Client: The target is a response regulator from Salinarimonas soli.

Target sequence: MTVTVLFVEDDPDLRDVIAYELDLAGFKVLTAGTGEEALEILRERPGAVDWLFTDIRLPGLIDGWRVADEFRFTYPLRPVIFATGAAQERSRDMIESLFMRKPYRASEIVSAFHVLREGWFSCGDDVEALRHIKQRPLGPKLSWAPPGEEPAVAGWKA

Starting minibinder: MTPELLEIERSEADAALRARFRGVDGEDYDLYVEFPAGMAEDLDLSPDITNRELFRALRRARRAYARKLARAGDLDPRPYIRMYFSRR

Here is the predicted structure of the unmutated complex.
């Protein structure tokens, strides 16, 4: 099954390299350089995007959280992958989301996408049970970092 | 084509796990999964669980936990799963 990814990245060179590598890996990739462009794609191609992969910080008035909110308003269970800077605590989370720390390599992204495809691309798993769950940002203790940088999970020994 | 799940470790708080994968590029990666503590009792992870089975187990445990909260009268249950993927 071919997964269509909307990849939102403002650096055109990084955007082209990552999109190319994901395409070689068997994903169909739509790209946007701004949050505004991403929202336009979502509106003009309803249902076409299976996964959202976006930087949190984007130029202009629309950040990655706003793009994700619009995506999830229509498709509440479709995966969102956020690219985040390593130096700042994430102030919110989203159910069915994954965070990847920048800087990253294309190979790391490809590996993550393959891992996620086995379990995350399944909109029918138990949509009925999740319909009764109100979505809201997760609490502050849910900021996340790999072991050896900053503890993100209470009790983790790394 | 499919990354190989190498090992799983659960945190001492039993509210998180780390799943280690061999990526398609031959490098090792960690998937860190954080979830509500009450979800842990429904998370059934065998020692030889596969990649696909891991995600199915996570979804089943979250679903079971959400039903428990709803049955207990919780008006605002939050059975989240947060994931963080990084190179080892």
């Amino acid at each position: 099954m071919t997964v269509t990814v909307l990849f939102v990245e403002d650096d055109p060179d990084l955007r082209d390299v990552i999109a190319y590598e994901l395409d070689l890996a068997g994903f169909k990739v739509l790209t946007a350089g701004t949050g505004e462009e991403a929202l336009e794609i979502l509106r003009e191609r309803p249902g076409a995007v299976d996964w959202l992969f976006t930087d949190i910080r984007l130029p202009g008035l629309i950040d990655g959280w706003r793009v994700a909110d619009e995506f999830r308003f229509t498709y509440p269970l479709r995966p969102v992958i956020f690219a985040t800077g390593a130096a700042q605590e994430r102030s919110r989370d989203m159910i069915e989301s994954l965070f990847m720390r920048k800087p990253y390599r294309a190979s790391e992204i490809v590996s993550a996408f393959h891992v996620l495809r086995e379990g995350w691309f399944s909109c029918g798993d138990d949509v009925e049970a999740l319909r009764h769950i109100k979505q809201r940002p997760l609490g502050p203790k849910l900021s996340w970092a790999p072991p050896g940088e900053e503890p993100a999970v209470a009790g983790w020994k790394a | 084509m499919t990354p190989e799940l190498l090992e799983i470790e659960r945190s001492e708080a039993d509210a998180a796990l780390r799943a280690r994968f061999r990526g398609v590029d031959g490098e090792d990666y960690d998937l860190y999964v954080e979830f509500p503590a009450g979800m842990a009792e429904d998370l059934d992870l065998s020692p030889d669980i596969t990649n696909r089975e891991l995600f199915r187990a996570l979804r089943r445990a979250r679903r079971a936990y959400a039903r428990k909260l709803a049955r207990a009268g919780d008006l605002d249950p939050r059975p989240y799963i947060r994931m963080y993927f990084s190179r080892r």

Consultant: All structures and effects on binding here are computed, not measured.

Client: The first step combines E12W, D76W and M83I. What happens?

Consultant: The trio is expected to reduce affinity, so the starting design remains the parent, the best so far. Trp12 only grazes the target, and Trp76 gives up a salt bridge to target Arg136. In the binder's fourth strand, Ile83 keeps backbone hydrogen bonds to target Ser97 and Phe99 but loses methionine's contact with Trp120. No single substitution can be blamed.

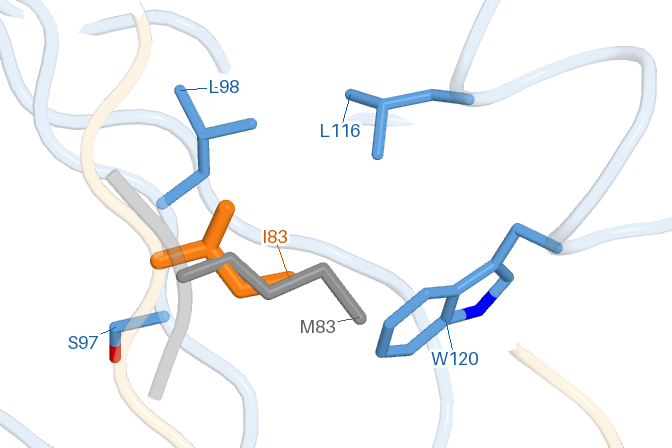
M83I with target Ser97, Leu98, Leu116 and Trp120; the old side chain is gray, the new one orange and the target blue. Only one of the repeated predictions is pictured each time, with dashes for its possible hydrogen bonds; the description keeps to bonds found in a majority of the models.

Client: What about E9V, M83A and S86T?

Consultant: The calculation disfavors them, and they are dropped. Val9 gains contact with target Trp156 to Ala158, and Thr86 with Pro147. Ala83 preserves the strand pairing but no longer reaches target Leu98 or Trp120. Methionine's long, flexible side chain may matter here, although neither replacement is tested alone.

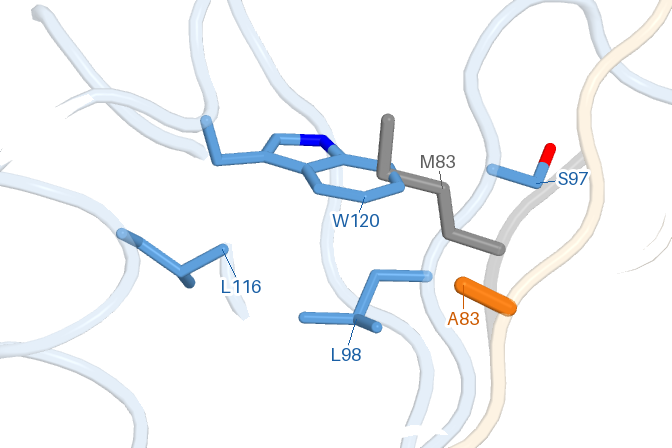
M83A with target Ser97, Leu98, Leu116 and Trp120.

Client: And F21Y, in the second strand?

Consultant: It is expected to enhance affinity and becomes the parent. Either ring rests against target Val115, and the added hydroxyl shows no hydrogen bond to the target. Binder Val24 picks up target Val110 while other contacts fade, so the contacts offer no clear explanation.

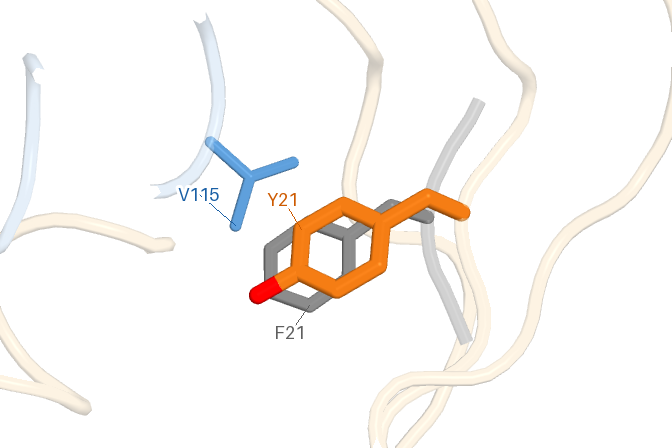
F21Y beside target Val115.

Client: How do E12D, R52A and R82Y fare?

Consultant: Predicted affinity is essentially unchanged, so the parent stays. Positions 12 and 52 have little target contact before or after. In the fourth strand, Tyr82 trades arginine's salt bridge with target Asp93 for contact with Asp93 and Trp144, while still touching Phe99. These changes may offset each other.

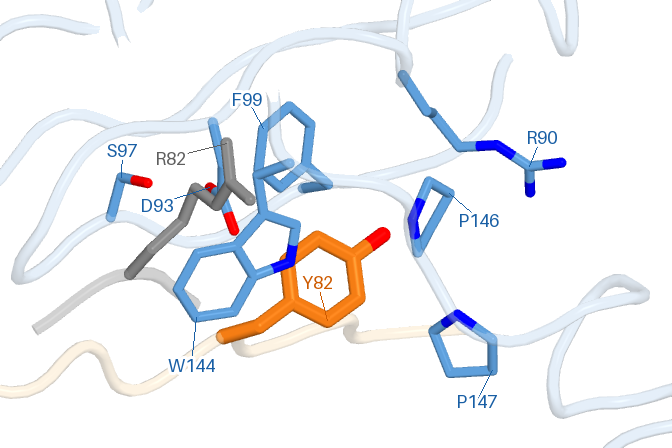
R82Y with target Asp93, Phe99 and Trp144.

Client: What does T2K do near the binder's N-terminus?

Consultant: The calculation is indifferent, and it is not kept. Threonine only brushes target Glu118, whereas lysine forms a salt bridge with it. A charge pair on a loose end may gain little over contact with water.

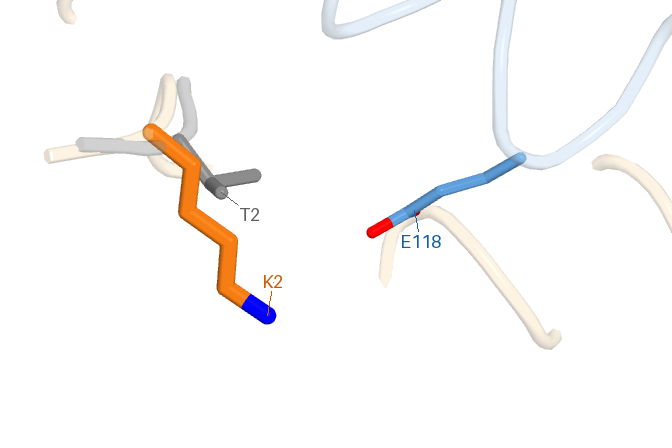
T2K beside target Glu118.

Client: And G23Y, in the second strand?

Consultant: That is expected to reduce affinity, so Gly23 stays. Glycine scarcely meets target Ser111, while tyrosine lies against Val110, Ser111 and His114 on a target helix. However, neighboring binder Val24 loses its backbone hydrogen bond to Ser111 and its contact with Val110. The bulky ring may be displacing the adjoining loop.

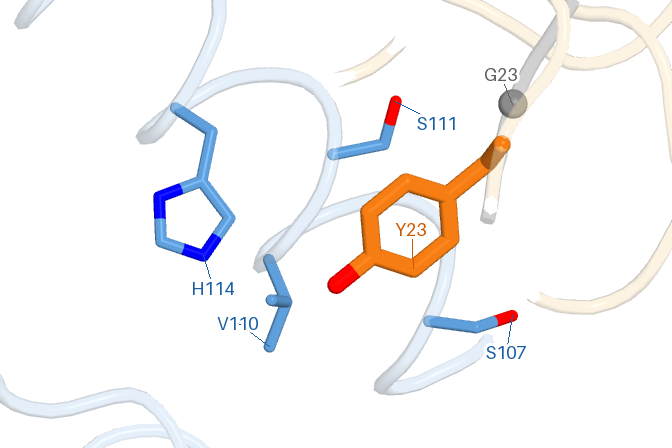
G23Y with target Ser107, Val110, Ser111 and His114.

Client: What about F85L, in the fourth strand?

Consultant: It is expected to reduce affinity sharply and is discarded. Phe85 sits between a target strand and helix, touching Leu98, Met100, Glu108, Ser111 and Ala112, with backbone hydrogen bonding to Phe99. Leucine retains only Met100 and Ala112. Hydrophobicity alone seems insufficient, and the site probably needs a broad ring to fill it.

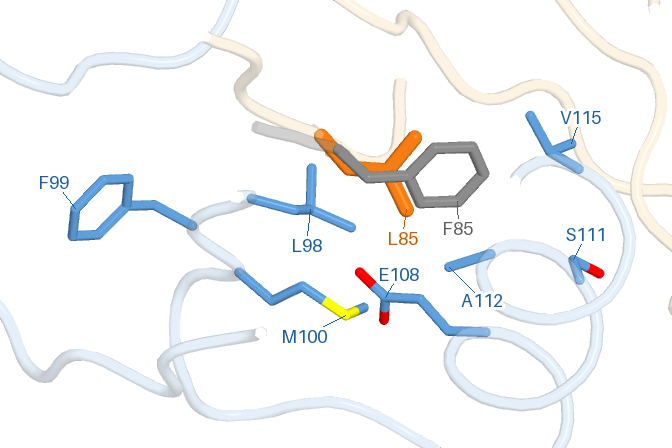
F85L with target Leu98, Phe99, Met100, Ser111 and Ala112.

Client: And next door, Y84I?

Consultant: Expected affinity holds about level, and the parent is retained. Tyrosine lies against target Phe99 and Pro146, while isoleucine makes only glancing contacts. Adjacent strand residues point opposite ways, and this side appears much less demanding.

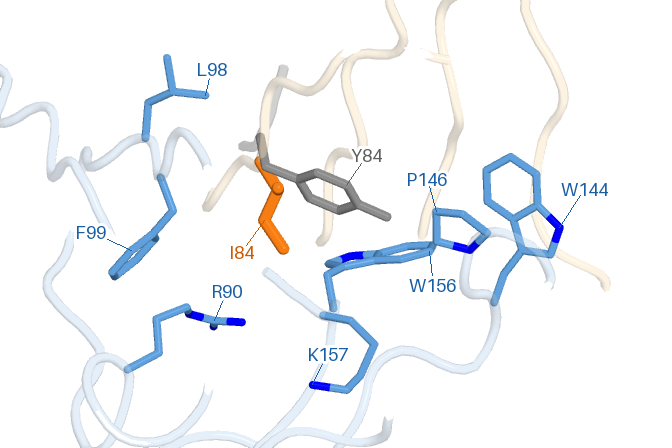
Y84I with target Leu98, Phe99 and Pro146.

Client: How does R78W do, in the loop before that strand?

Consultant: It is neither favored nor disfavored, so it is left out. Arginine only skims target Arg136, whereas tryptophan settles against Ile133. The new hydrophobic contact brings no evident predicted benefit.

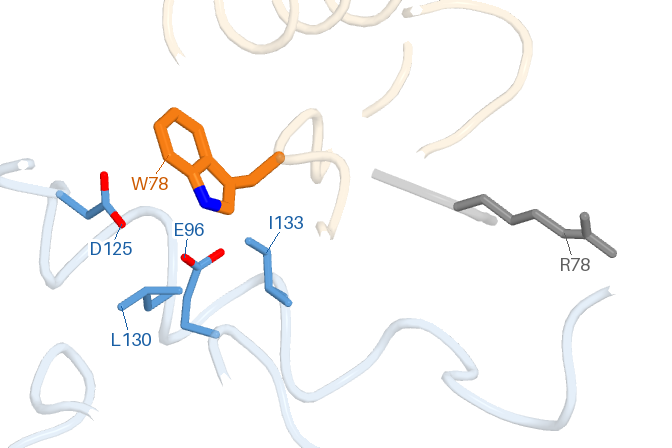
R78W near target Leu130 and Ile133, with the old binder laid onto the new pose.

Client: What follows from E12D, R18M and F85W together?

Consultant: This combination is favored by the calculation and becomes the parent. Asp12 remains without a stable target contact, while Met18, in the second strand, gains one with target Trp156. Trp85 keeps most of phenylalanine's contacts, adds target Val115 and hydrogen-bonds to the backbone of Glu108, which suits its larger ring and NH donor. The binder also shifts, bringing its Phe55 against target Trp120 and its Arg59 into a salt bridge with Glu96. Trp85 plausibly contributes, but the credit belongs to the set.

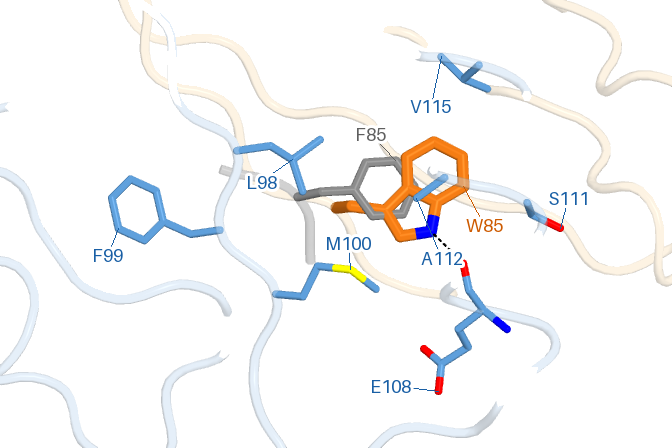
F85W with target Leu98, Met100, Glu108, Ala112 and Val115.

Client: Then what about W85N?

Consultant: Affinity is expected to fall, so Trp85 stays. Asparagine keeps the pairing with target Phe99, touches Met100 and hydrogen-bonds to the backbone of Arg101. It loses Leu98, Ser111, Ala112 and Val115, and the binder moves. Like leucine, it probably leaves the site underfilled.

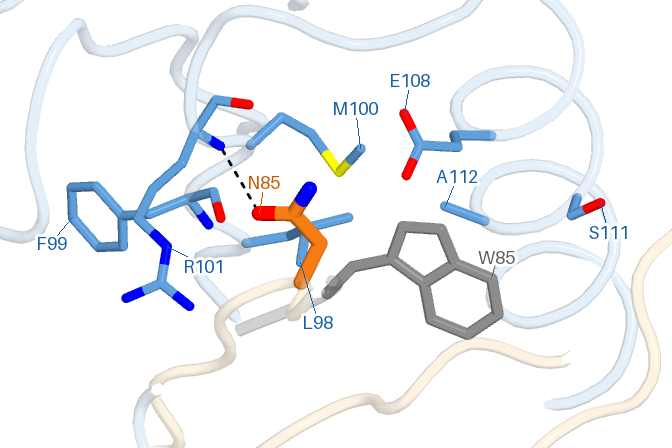
W85N with target Leu98, Met100, Arg101 and Ala112.

Client: And V24M, F55D and R62F?

Consultant: They are disfavored and set aside. Met24 loses the backbone hydrogen bond to target Ser111. In the binder's second helix, Asp55 hydrogen-bonds to target Ser122 but abandons Val115, Leu116 and Trp120, while Phe62 forfeits the salt bridge to Glu96. A charge facing a hydrophobic patch and a lost charge pair could both hurt, but the pose shifts too, and their effects cannot be separated.

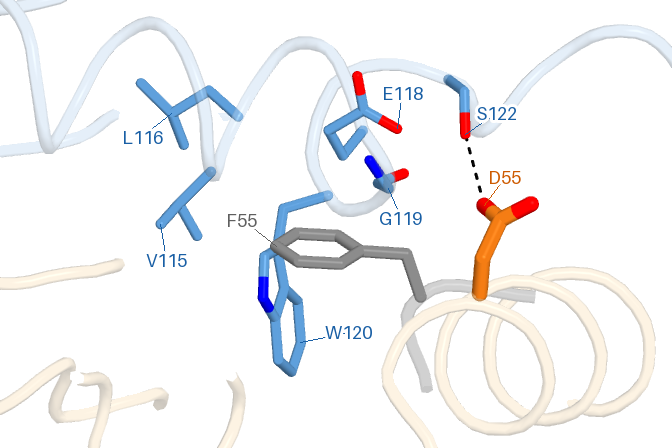
F55D with target Val115, Leu116, Trp120 and Ser122.

Client: What do D14T, G23S and E34Q bring?

Consultant: No appreciable change in affinity is predicted, and none is kept. Thr14 gains contact with target Val153, and Gln34 with Trp144. Ser23, like glycine, hardly touches target Ser111, yet binder Val24 again loses its hydrogen bond there. That loss alone may therefore not explain the G23Y result.

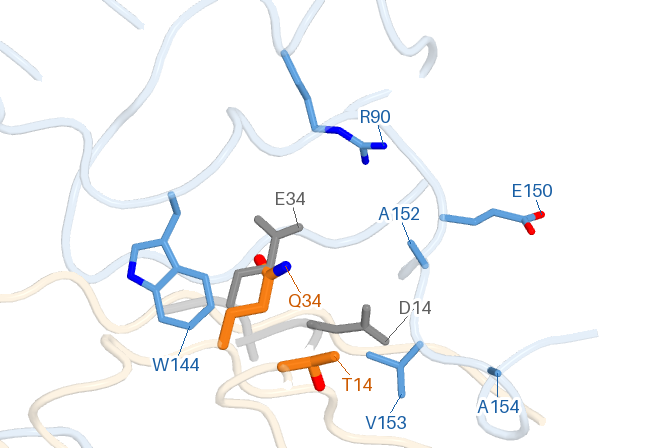
D14T and E34Q with target Arg90, Trp144 and Val153.

Client: What about the loop substitution L75N?

Consultant: It comes out neutral, leaving the parent in place. Neither side chain holds a lasting target contact. Binder Asp76 loses its salt bridge to target Arg136 as binder Arg62 gains one to Asp126, possibly an even trade.

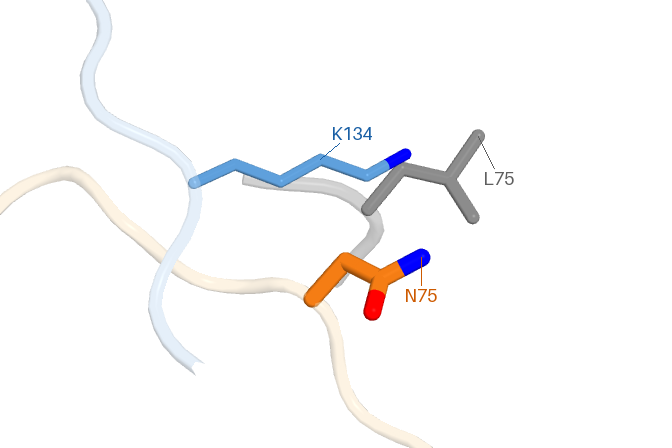
L75N with target Lys134.

Client: And Y21F, restoring the original residue?

Consultant: The reversal is expected to reduce affinity, so Tyr21 stays. Both rings again touch target Val115. The preference for tyrosine now appears in two backgrounds, though the contacts still do not explain it.

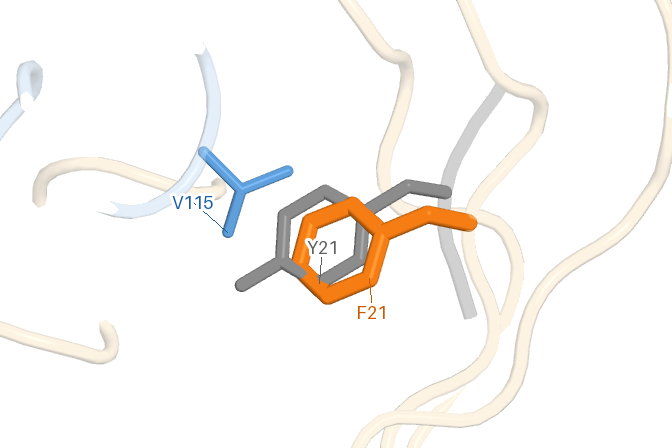
Y21F beside target Val115.

Client: What does P77G do, in the loop before the fourth strand?

Consultant: It is expected to enhance affinity and is carried forward. Proline only grazes target His132, and glycine only Ile133, but nearby binder Pro79 now nestles against target Leu130 and Ile133. Glycine's backbone freedom may let the loop settle onto that hydrophobic surface.

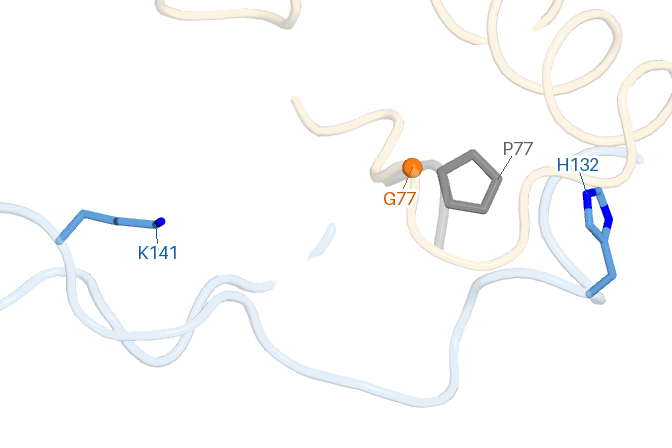
P77G with target His132 and Lys141.

Client: Which design is best overall?

Consultant: The one carrying E12D, R18M, F21Y, P77G and F85W. The calculation favors it strongly over the start and models its interface confidently.

Final sequence: MTPELLEIERSDADAALMARYRGVDGEDYDLYVEFPAGMAEDLDLSPDITNRELFRALRRARRAYARKLARAGDLDGRPYIRMYWSRR

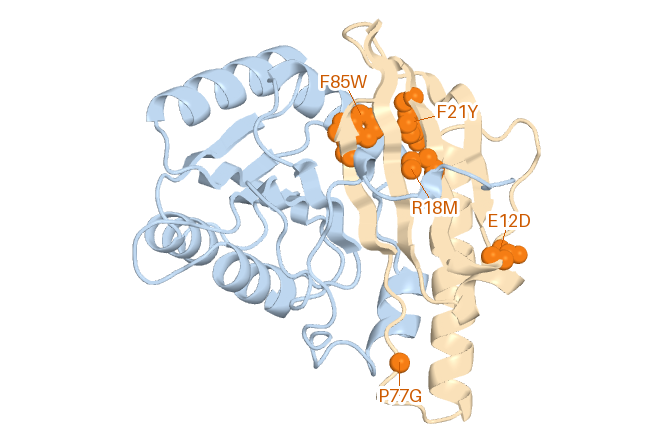
The final complex, with the target pale blue, the binder pale orange and side chains that differ from the start as orange spheres.

Client: So what does this target want from a binder?

Consultant: The predictions favor a strand paired with target Ser97 and Phe99, anchored by a large aromatic at binder position 85 that fills the space among target Leu98, Met100, Ser111 and Ala112. They also favor tyrosine at 21, against target Val115, and glycine at 77, beside the Pro79 contact.

Less certainly, since the evidence comes from combined substitutions, they favor hydrophobic Met83 and Phe55 near target Leu116 and Trp120, and positively charged Arg62 facing target Glu96. Binder positions 2, 75, 78 and 84 tolerate the replacements tried.

The calculation disfavors smaller side chains at 85, phenylalanine in place of Tyr21, and a bulky ring at 23. Added peripheral contacts do not reliably improve predicted affinity.